A minibinder against a bacterial DUF2795 domain-containing protein

The binder covered a surface of the target where helices and loops together presented a methionine-centred nonpolar patch, an exposed tryptophan and several charged side chains. All structures and binding effects here came from computation, and none from measurement.

Target sequence: MHGGKTTEKTPAGAEVASVLHPAGAPADTVGIQRLLGAIEYPVDRDALVMKALSGGAARGLVDVLRRLPDRWYTSPADVNRAIGDIE

Starting binder, 89 residues: MSPEEIRKKFFELFDDLYEAEMRVMGESGKPLSPETNRQVKIVKDQLLELLEPEDGNYSEKILEEIRKQVKRLKKLLEEELKRNLAEQQ

Here is the predicted structure of the unmutated complex.
């Protein structure tokens, strides 16, 4: 399902394939990349959680962000690396 | 005010405090002192607890209490910035 004129997320399978985790996080993964791209860095864990809540992120995403190390993050890559480490 | 408006005000207070933290650390070039960081974290945690439940306890009374705490912390942050900049002279 998609809306609007930017349909890059609808091309076959890439959206699902980018989230190959058995723990049901596929929609949350797409939401987090949009969130991380909109943030001004550096950002700390609490601000990540707050910005996710403000944007209406699913509870699973909020819970993942709450488990991140309580430190400052310098880039989307830094956050993604930390998320991968706590799985 | 409506629950949605109160919830929006809580987000604004968090952002306000966060921006003040960022300004102090960015302009002074060092992290917040441990005591200042601890006090700021207490209020940030309170805000997150208020906002995480979808049916959170949103009242104008609680909003005013948090607004007072944010105002106090912003003053502490400004004083820390002034001290830090004076030490760099």
């Amino acid at each position: 399902m998609h809306g609007g004129k930017t349909t890059e997320k609808t091309p076959a399978g890439a959206e699902v394939a980018s989230v190959l985790h058995p723990a049901g996080a596929p929609a949350d993964t797409v939401g987090i990349q949009r969130l991380l791209g909109a943030i001004e860095y550096p950002v700390d864990r609490d601000a990540l959680v707050m910005k996710a809540l403000s944007g209406g992120a699913a509870r699973g995403l909020v819970d993942v962000l709450r488990r991140l190390p309580d430190r400052w993050y310098t880039s989307p890559a830094d956050v993604n690396r930390a998320i991968g480490d706590i799985e | 005010m409506s629950p949605e408006e109160i919830r929006k005000k809580f987000f604004e207070l968090f952002d306000d405090l966060y921006e003040a933290e960022m300004r102090v650390m960015g302009e002074s070039g060092k992290p917040l002192s441990p005591e200042t960081n601890r006090q700021v974290k207490i209020v940030k945690d309170q805000l997150l607890e208020l906002l995480e439940p979808e049916d959170g306890n949103y009242s104008e009374k609680i909003l005013e209490e948090i607004r007072k705490q944010v105002k106090r912390l912003k003053k502490l942050l400004e004083e820390e910035l002034k001290r830090n900049l004076a030490e760099q002279q």

In the starting model, the binder's Phe11 and Phe14 on helix 1 and Leu48 and Leu51 on helix 2 surrounded the target's Met50. Further along helix 1, Tyr18, Met22 and Met25 met the target's Trp72. The binder's Lys41 and Lys44 faced target aspartates, and its Glu52 paired with the target's Arg66. Each mutant was built from, and compared with, the best design so far, called the baseline.

The M22K mutant's affinity probably rose above that of the starting baseline. On binder helix 1, Met22 had rested against the target's Pro42 and Trp72. Lysine kept the tryptophan contact and hydrogen-bonded to the backbone of the target's Glu40, while the binder's Glu21 also settled against Trp72. A long carbon chain with a polar tip seemed to suit an aromatic ring beside exposed loop backbone. M22K entered the baseline.

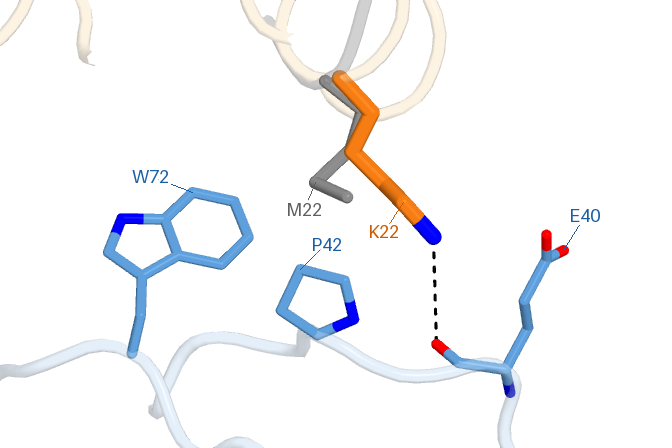
M22K near the target's Glu40, Pro42 and Trp72, with the old side chain gray, the new one orange and target residues blue. Each close-up shows one of several predicted models, with close polar atoms joined by dashes; the text follows the consensus of the predictions, so the two can differ.

Together, F14L, K22Y and E52A were expected to weaken the complex greatly. The binder's Leu14 reached the target's Met50 but no longer Asp46 or Ala47. Tyr22 stayed against the target's Trp72 without the Glu40 hydrogen bond, and Ala52 could not form the salt bridge to Arg66. New hydrogen bonds from the binder's Tyr18 apparently did not compensate. No single edit could be blamed, and none was kept.

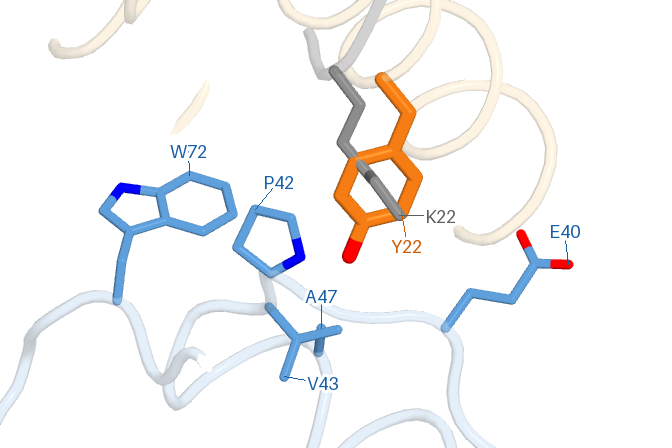
K22Y among the target's Glu40, Pro42, Val43, Ala47 and Trp72.

L48H on the binder: predicted binding down against the baseline. Leu48, on helix 2, had lain against the target's Asp46, Val49 and Met50. Histidine preserved these contacts and added a hydrogen bond to the Asp46 backbone. Fitting a polar ring into this largely greasy spot may have cost more than the bond returned. Leu48 stayed.

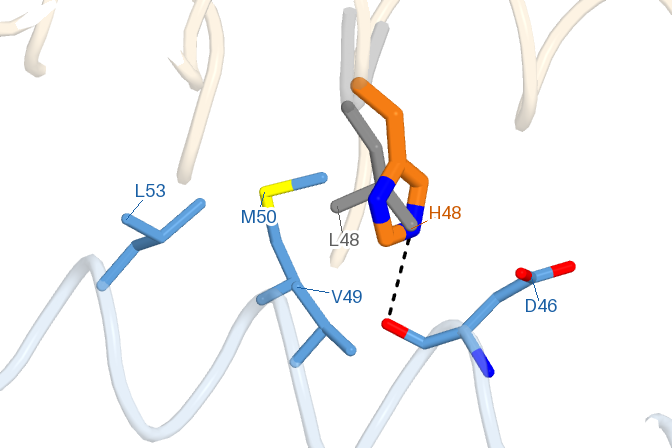
L48H beside the target's Asp46, Val49, Met50 and Leu53.

The K41N mutant's affinity probably fell below the baseline. From binder helix 2, Lys41 had formed salt bridges with the target's Asp44, Asp46 and Asp70, though it also sat near Arg45. The shorter, neutral asparagine only grazed Asp46 and Asp70. This acidic cluster appeared to prefer a long, positively charged partner, and lysine was retained.

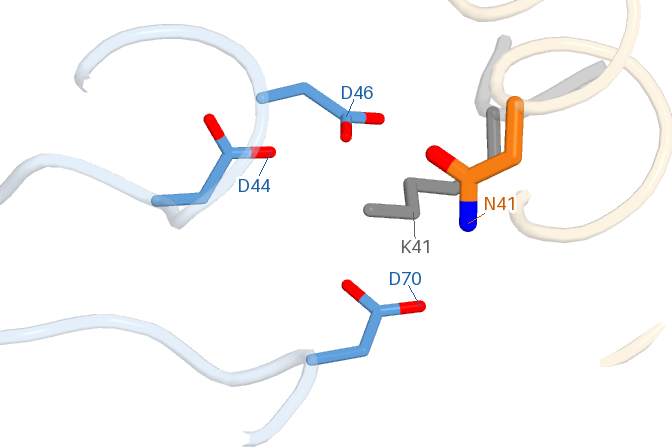
K41N facing the target's Asp44, Asp46 and Asp70.

The combination of D15S, K44E and L48W was expected to weaken the complex severely. The model could not place this binder reliably, so only the old contacts offered clues. The binder's Asp15 had been marginal, but its Lys44 had paired with the target's Asp44, where glutamate would be repelled. Tryptophan might also have crowded the target's Val49 and Met50. The set was dropped.

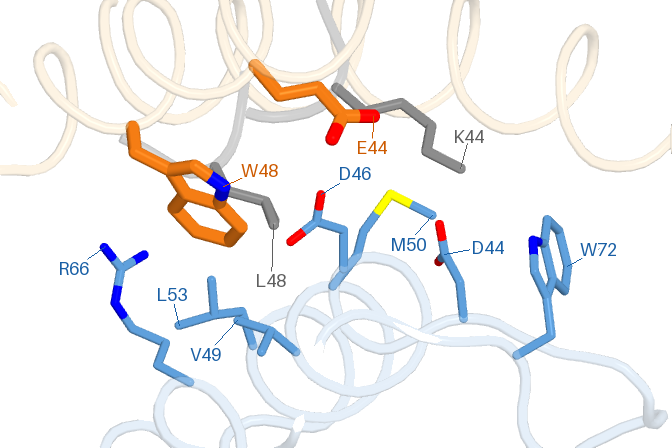
L48W and K44E with the target's Asp44, Asp46, Val49, Met50, Leu53, Arg66 and Trp72.

F11A on the binder: modelled binding lower than the baseline. The Phe11 ring on helix 1 had spanned the target's Met50, Leu53 and Ser54, whereas alanine only brushed Ser54. The binder's Glu21 and Glu52 also lost some packing. Uncovering the nonpolar patch was the likely cost, and Phe11 remained.

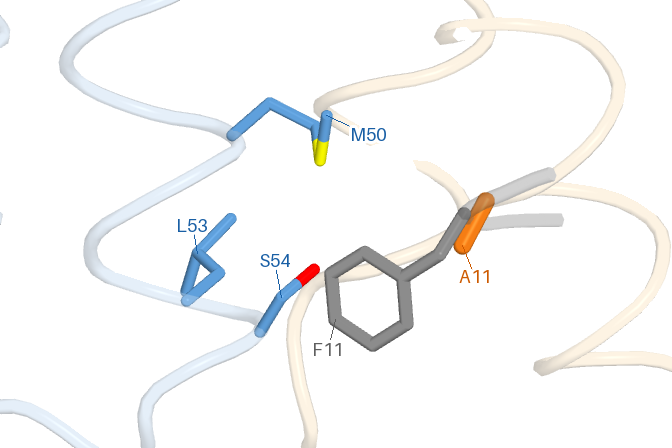
F11A next to the target's Met50, Leu53 and Ser54.

With F11Q, D45E, L48R and E52G, affinity probably sank far below the baseline. No dependable bound arrangement emerged. The edits put polar side chains in place of the binder's Phe11 and Leu48, both neighbours of the target's Met50, removed the acid that paired with Arg66, and left a negative charge near Asp46. Their shares could not be separated, and all were discarded.

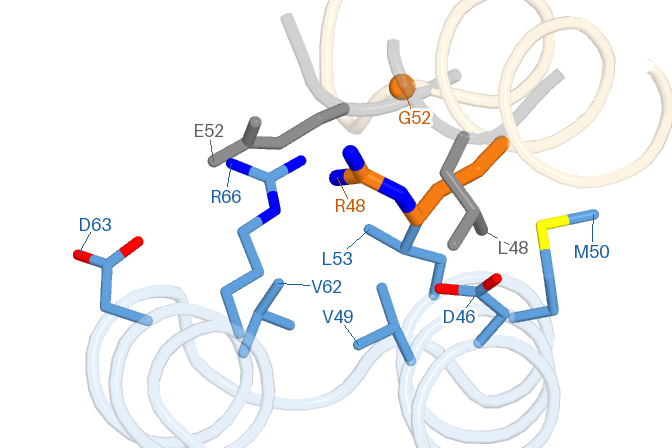
L48R and E52G with the target's Asp46, Val49, Met50, Leu53, Val62, Asp63 and Arg66.

F14Y was expected to weaken the complex by a wide margin. Like Phe14, the tyrosine on binder helix 1 lay against the target's Asp46, Ala47 and Met50, and it added a hydrogen bond to the Ala47 backbone. The contacts did not explain so large a loss. Possibly the site was too snug for a hydroxyl, or stripping water from it was costly. Phe14 was kept.

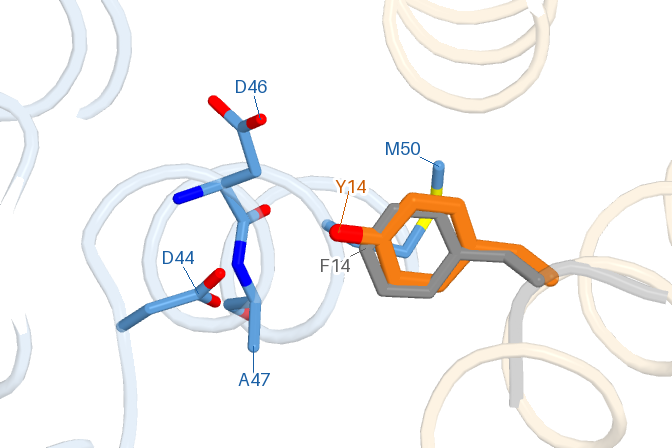
F14Y against the target's Asp44, Asp46, Ala47 and Met50.

F11K on the binder: predicted binding down from the baseline. Lysine still touched the target's Met50 but gave up Leu53 and Ser54, and it found no salt bridge. Taken with the alanine mutant, this suggested that the position needed a broad nonpolar face, which length alone could not supply. The baseline stood.

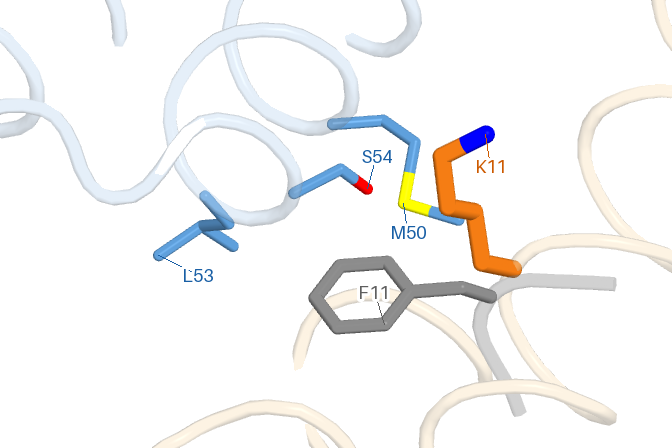
F11K near the target's Met50, Leu53 and Ser54.

The mutant carrying E21K, K44M, D45E and E52F probably bound far more weakly than the baseline, and its position on the target was uncertain. The binder's Lys21 might have relieved repulsion from the target's Asp44, but Met44 and Phe52 could not sustain the salt bridges to the target's Asp44 and Arg66. Glu45 kept an acid near the target's Asp46. The lost charge pairs were plausible causes, and nothing was carried forward.

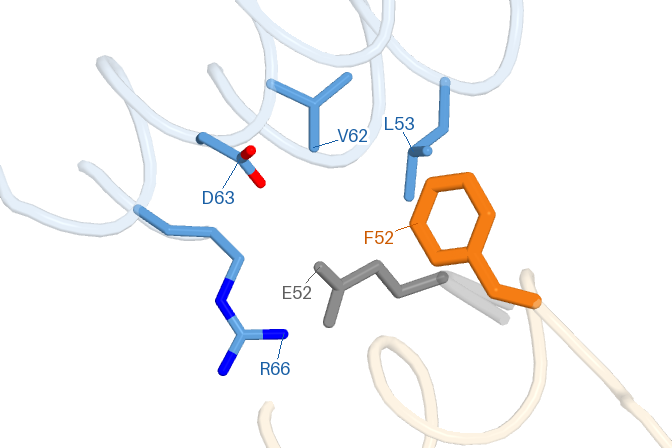
E52F, laid onto the baseline's pose, with the target's Leu53, Val62, Asp63 and Arg66.

L48Y was expected to leave the complex much weaker. The binder's Tyr48 kept leucine's contacts with the target's Asp46, Val49 and Met50, hydrogen-bonded to Asp46 and extended to Arg66. Meanwhile the binder's Glu52 lost its packing with Arg66, and Glu21 its packing with Trp72. As with histidine, a polar ring seemed a poor fit despite its hydrogen bond, and its bulk may have disturbed the neighbours. Leu48 stayed again.

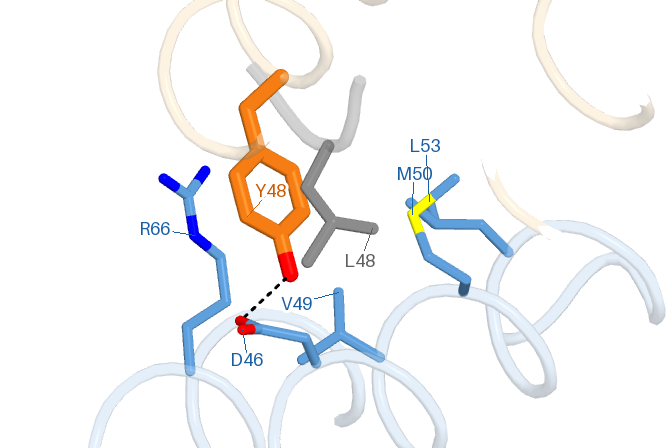
L48Y with the target's Asp46, Val49, Met50, Leu53 and Arg66.

D15S, L48K, E52A and E54A on the binder: predicted binding far below the baseline. The complex could not be modelled with confidence. The binder's Asp15 and Glu54 had made only glancing contacts, so suspicion fell more on placing a charge by the target's Val49 and Met50 and on losing the Arg66 salt bridge. The edits were set aside.

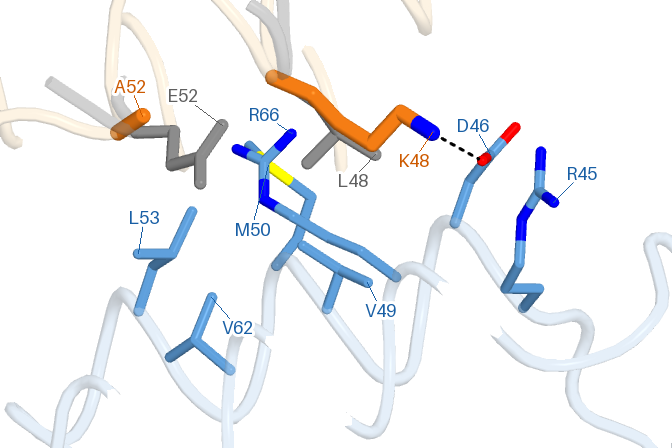
L48K and E52A with the target's Arg45, Asp46, Val49, Met50, Leu53, Val62 and Arg66.

With Y18N, K22D and L48E, affinity probably dropped well below the baseline, and no trustworthy binding mode was found. The binder's Tyr18 had hydrogen-bonded to the target's Pro42 backbone and touched Ala47 and Trp72, a reach asparagine lacked. Asp22 could not donate lysine's hydrogen bond to the target's Glu40, and Glu48 would bring an acid near Asp46. Any of these could have contributed, and the baseline was unchanged.

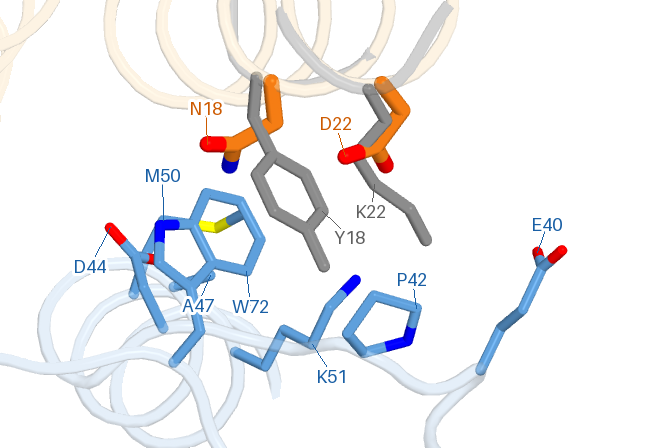
Y18N and K22D, laid onto the baseline's pose, with the target's Glu40, Pro42, Asp44, Ala47, Met50, Lys51 and Trp72.

Together, Y18N, S33E and L48V were expected to strengthen the complex. The binder's Asn18 only skimmed the target's Asp44, Ala47 and Trp72, and loop position 33 made no lasting contact before or after. Val48 held the target's Asp46 and Met50 but released Val49. Elsewhere, the binder's Lys22 gained a hydrogen bond to the Pro42 backbone, and its Leu51 met Met50. Smaller side chains may have let the helices seat better, though no edit could be credited alone. All three joined the baseline, showing that Tyr18 was dispensable here.

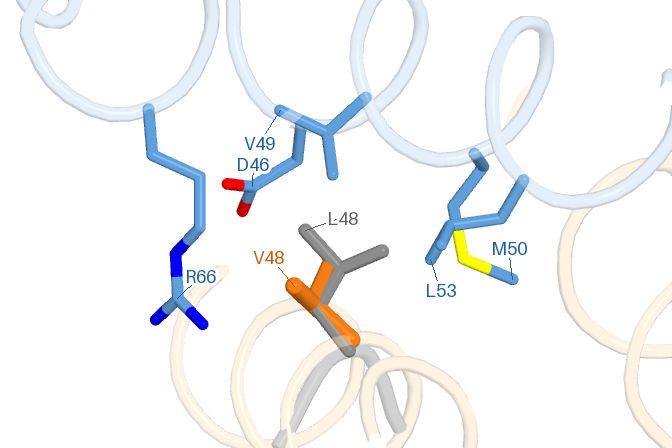
L48V beside the target's Asp46, Val49, Met50, Leu53 and Arg66.

L47Y on the binder: computed binding sharply down against the new baseline. Leu47 on helix 2 had only just reached the target's Met50. Tyrosine made no persistent target contact, and the binder's Val48 lost touch with Asp46. Such small changes hardly explained the drop, though the larger ring may have upset packing between the binder's own helices. Leu47 was retained.

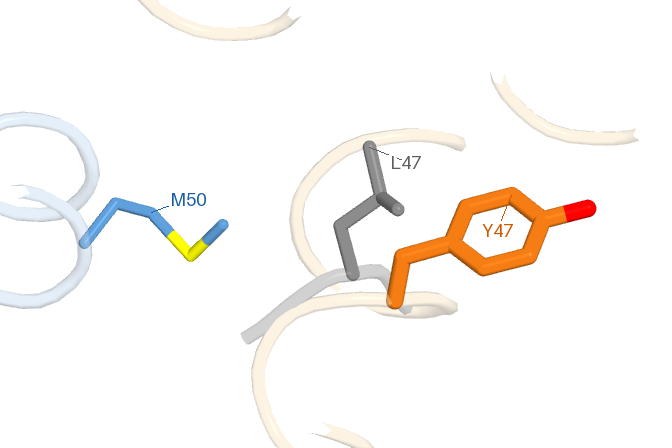
L47Y near the target's Met50.

The affinity of the F14N, E21A and L47Y mutant probably sank far beneath the baseline. Its docking was unreliable. Asn14 removed the binder ring that had covered the target's Asp46, Ala47 and Met50, and Ala21 shortened a side chain that had reached Trp72. L47Y had already been very costly alone, so little could be concluded about the other two. None was adopted.

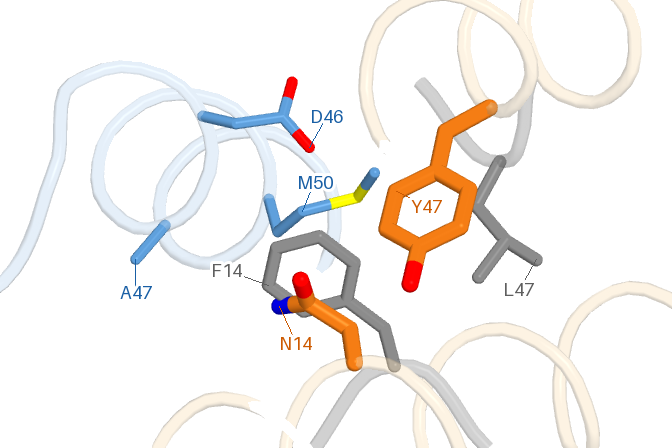
F14N and L47Y with the target's Asp46, Ala47 and Met50.

E21Q was expected to strengthen the complex. On binder helix 1, Glu21 had leaned on the target's Trp72 while holding its charge close to Asp44. Glutamine kept the tryptophan contact without that repulsion, which probably accounted for the gain, even though the binder's Lys41 lost its salt bridge to Asp44. E21Q went into the baseline.

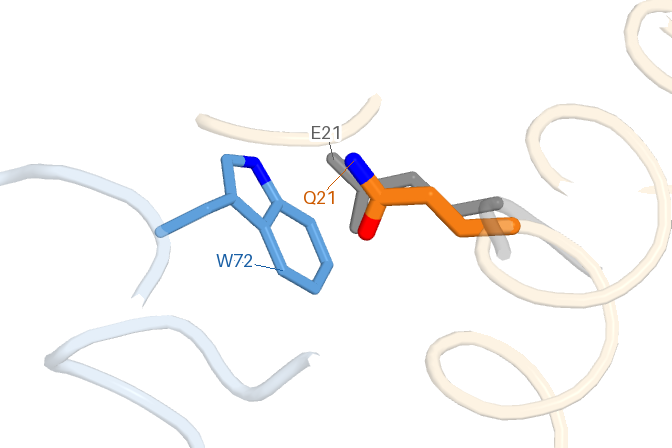
E21Q next to the target's Trp72.

Q21E, K41R, D45S and L51V on the binder: predicted binding up over the baseline. Glu21 brought back its repulsion with the target's Asp44. Arg41 paired with that same aspartate, giving up lysine's bridges to Asp46 and Asp70 and its closeness to Arg45. Ser45 removed a negative charge beside the target's Asp46, and Val51 still touched Met50. The binder's Glu52 gained contact with Leu53. Better overall charge matching may have outweighed the restored glutamate, but the edits were not separated. All four were kept.

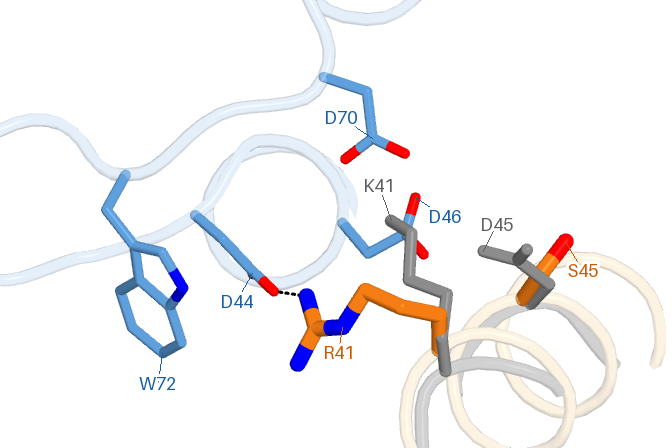
K41R and D45S with the target's Asp44, Asp46, Asp70 and Trp72.

That mutant was the best design overall, with a confidently modelled interface and predicted binding far better than at the start. It differed from the starting binder by Y18N, M22K, S33E, K41R, D45S, L48V and L51V.

Final binder: MSPEEIRKKFFELFDDLNEAEKRVMGESGKPLEPETNRQVRIVKSQLVELVEPEDGNYSEKILEEIRKQVKRLKKLLEEELKRNLAEQQ

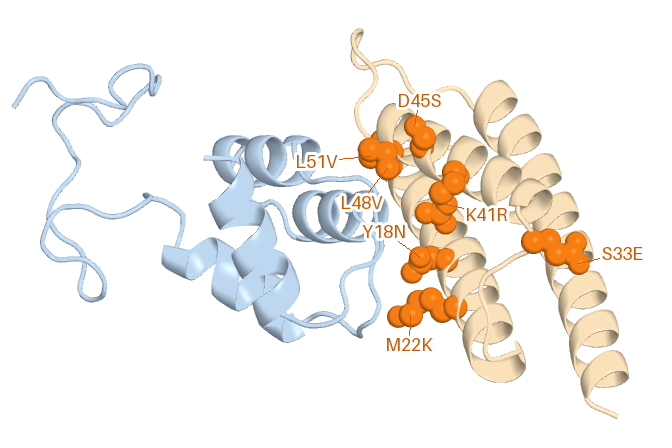
The whole final complex, with the target pale blue, the binder pale orange and side chains that differ from the start as orange spheres.

The predictions favored a close nonpolar fit around the target's Met50: phenylalanine at binder positions 11 and 14, and compact aliphatic side chains at 48 and 51, both finally valine. At the target's Trp72 they favored Lys22, which also hydrogen-bonded to the Glu40 and Pro42 backbone, with Met25 and position 21 alongside. Glutamine beat glutamate at 21 when changed alone, although the best design tolerated the acid.

Toward the target's aspartates, the predictions favored long positive side chains at binder positions 41 and 44, with neutral serine at 45. Glu52 ended up paired with the target's Arg59 and Arg66. The evidence for 44, 45, 51 and 52 came only from combined edits.

The changes to avoid were a small or charged residue at binder position 11, tyrosine at 14 or 47, a short neutral residue at 41, and polar rings at 48, where every combination bearing a charge or a tryptophan also fared badly. Around the target's Met50, an added hydrogen bond never made up for the predicted cost of replacing a nonpolar side chain with a polar ring.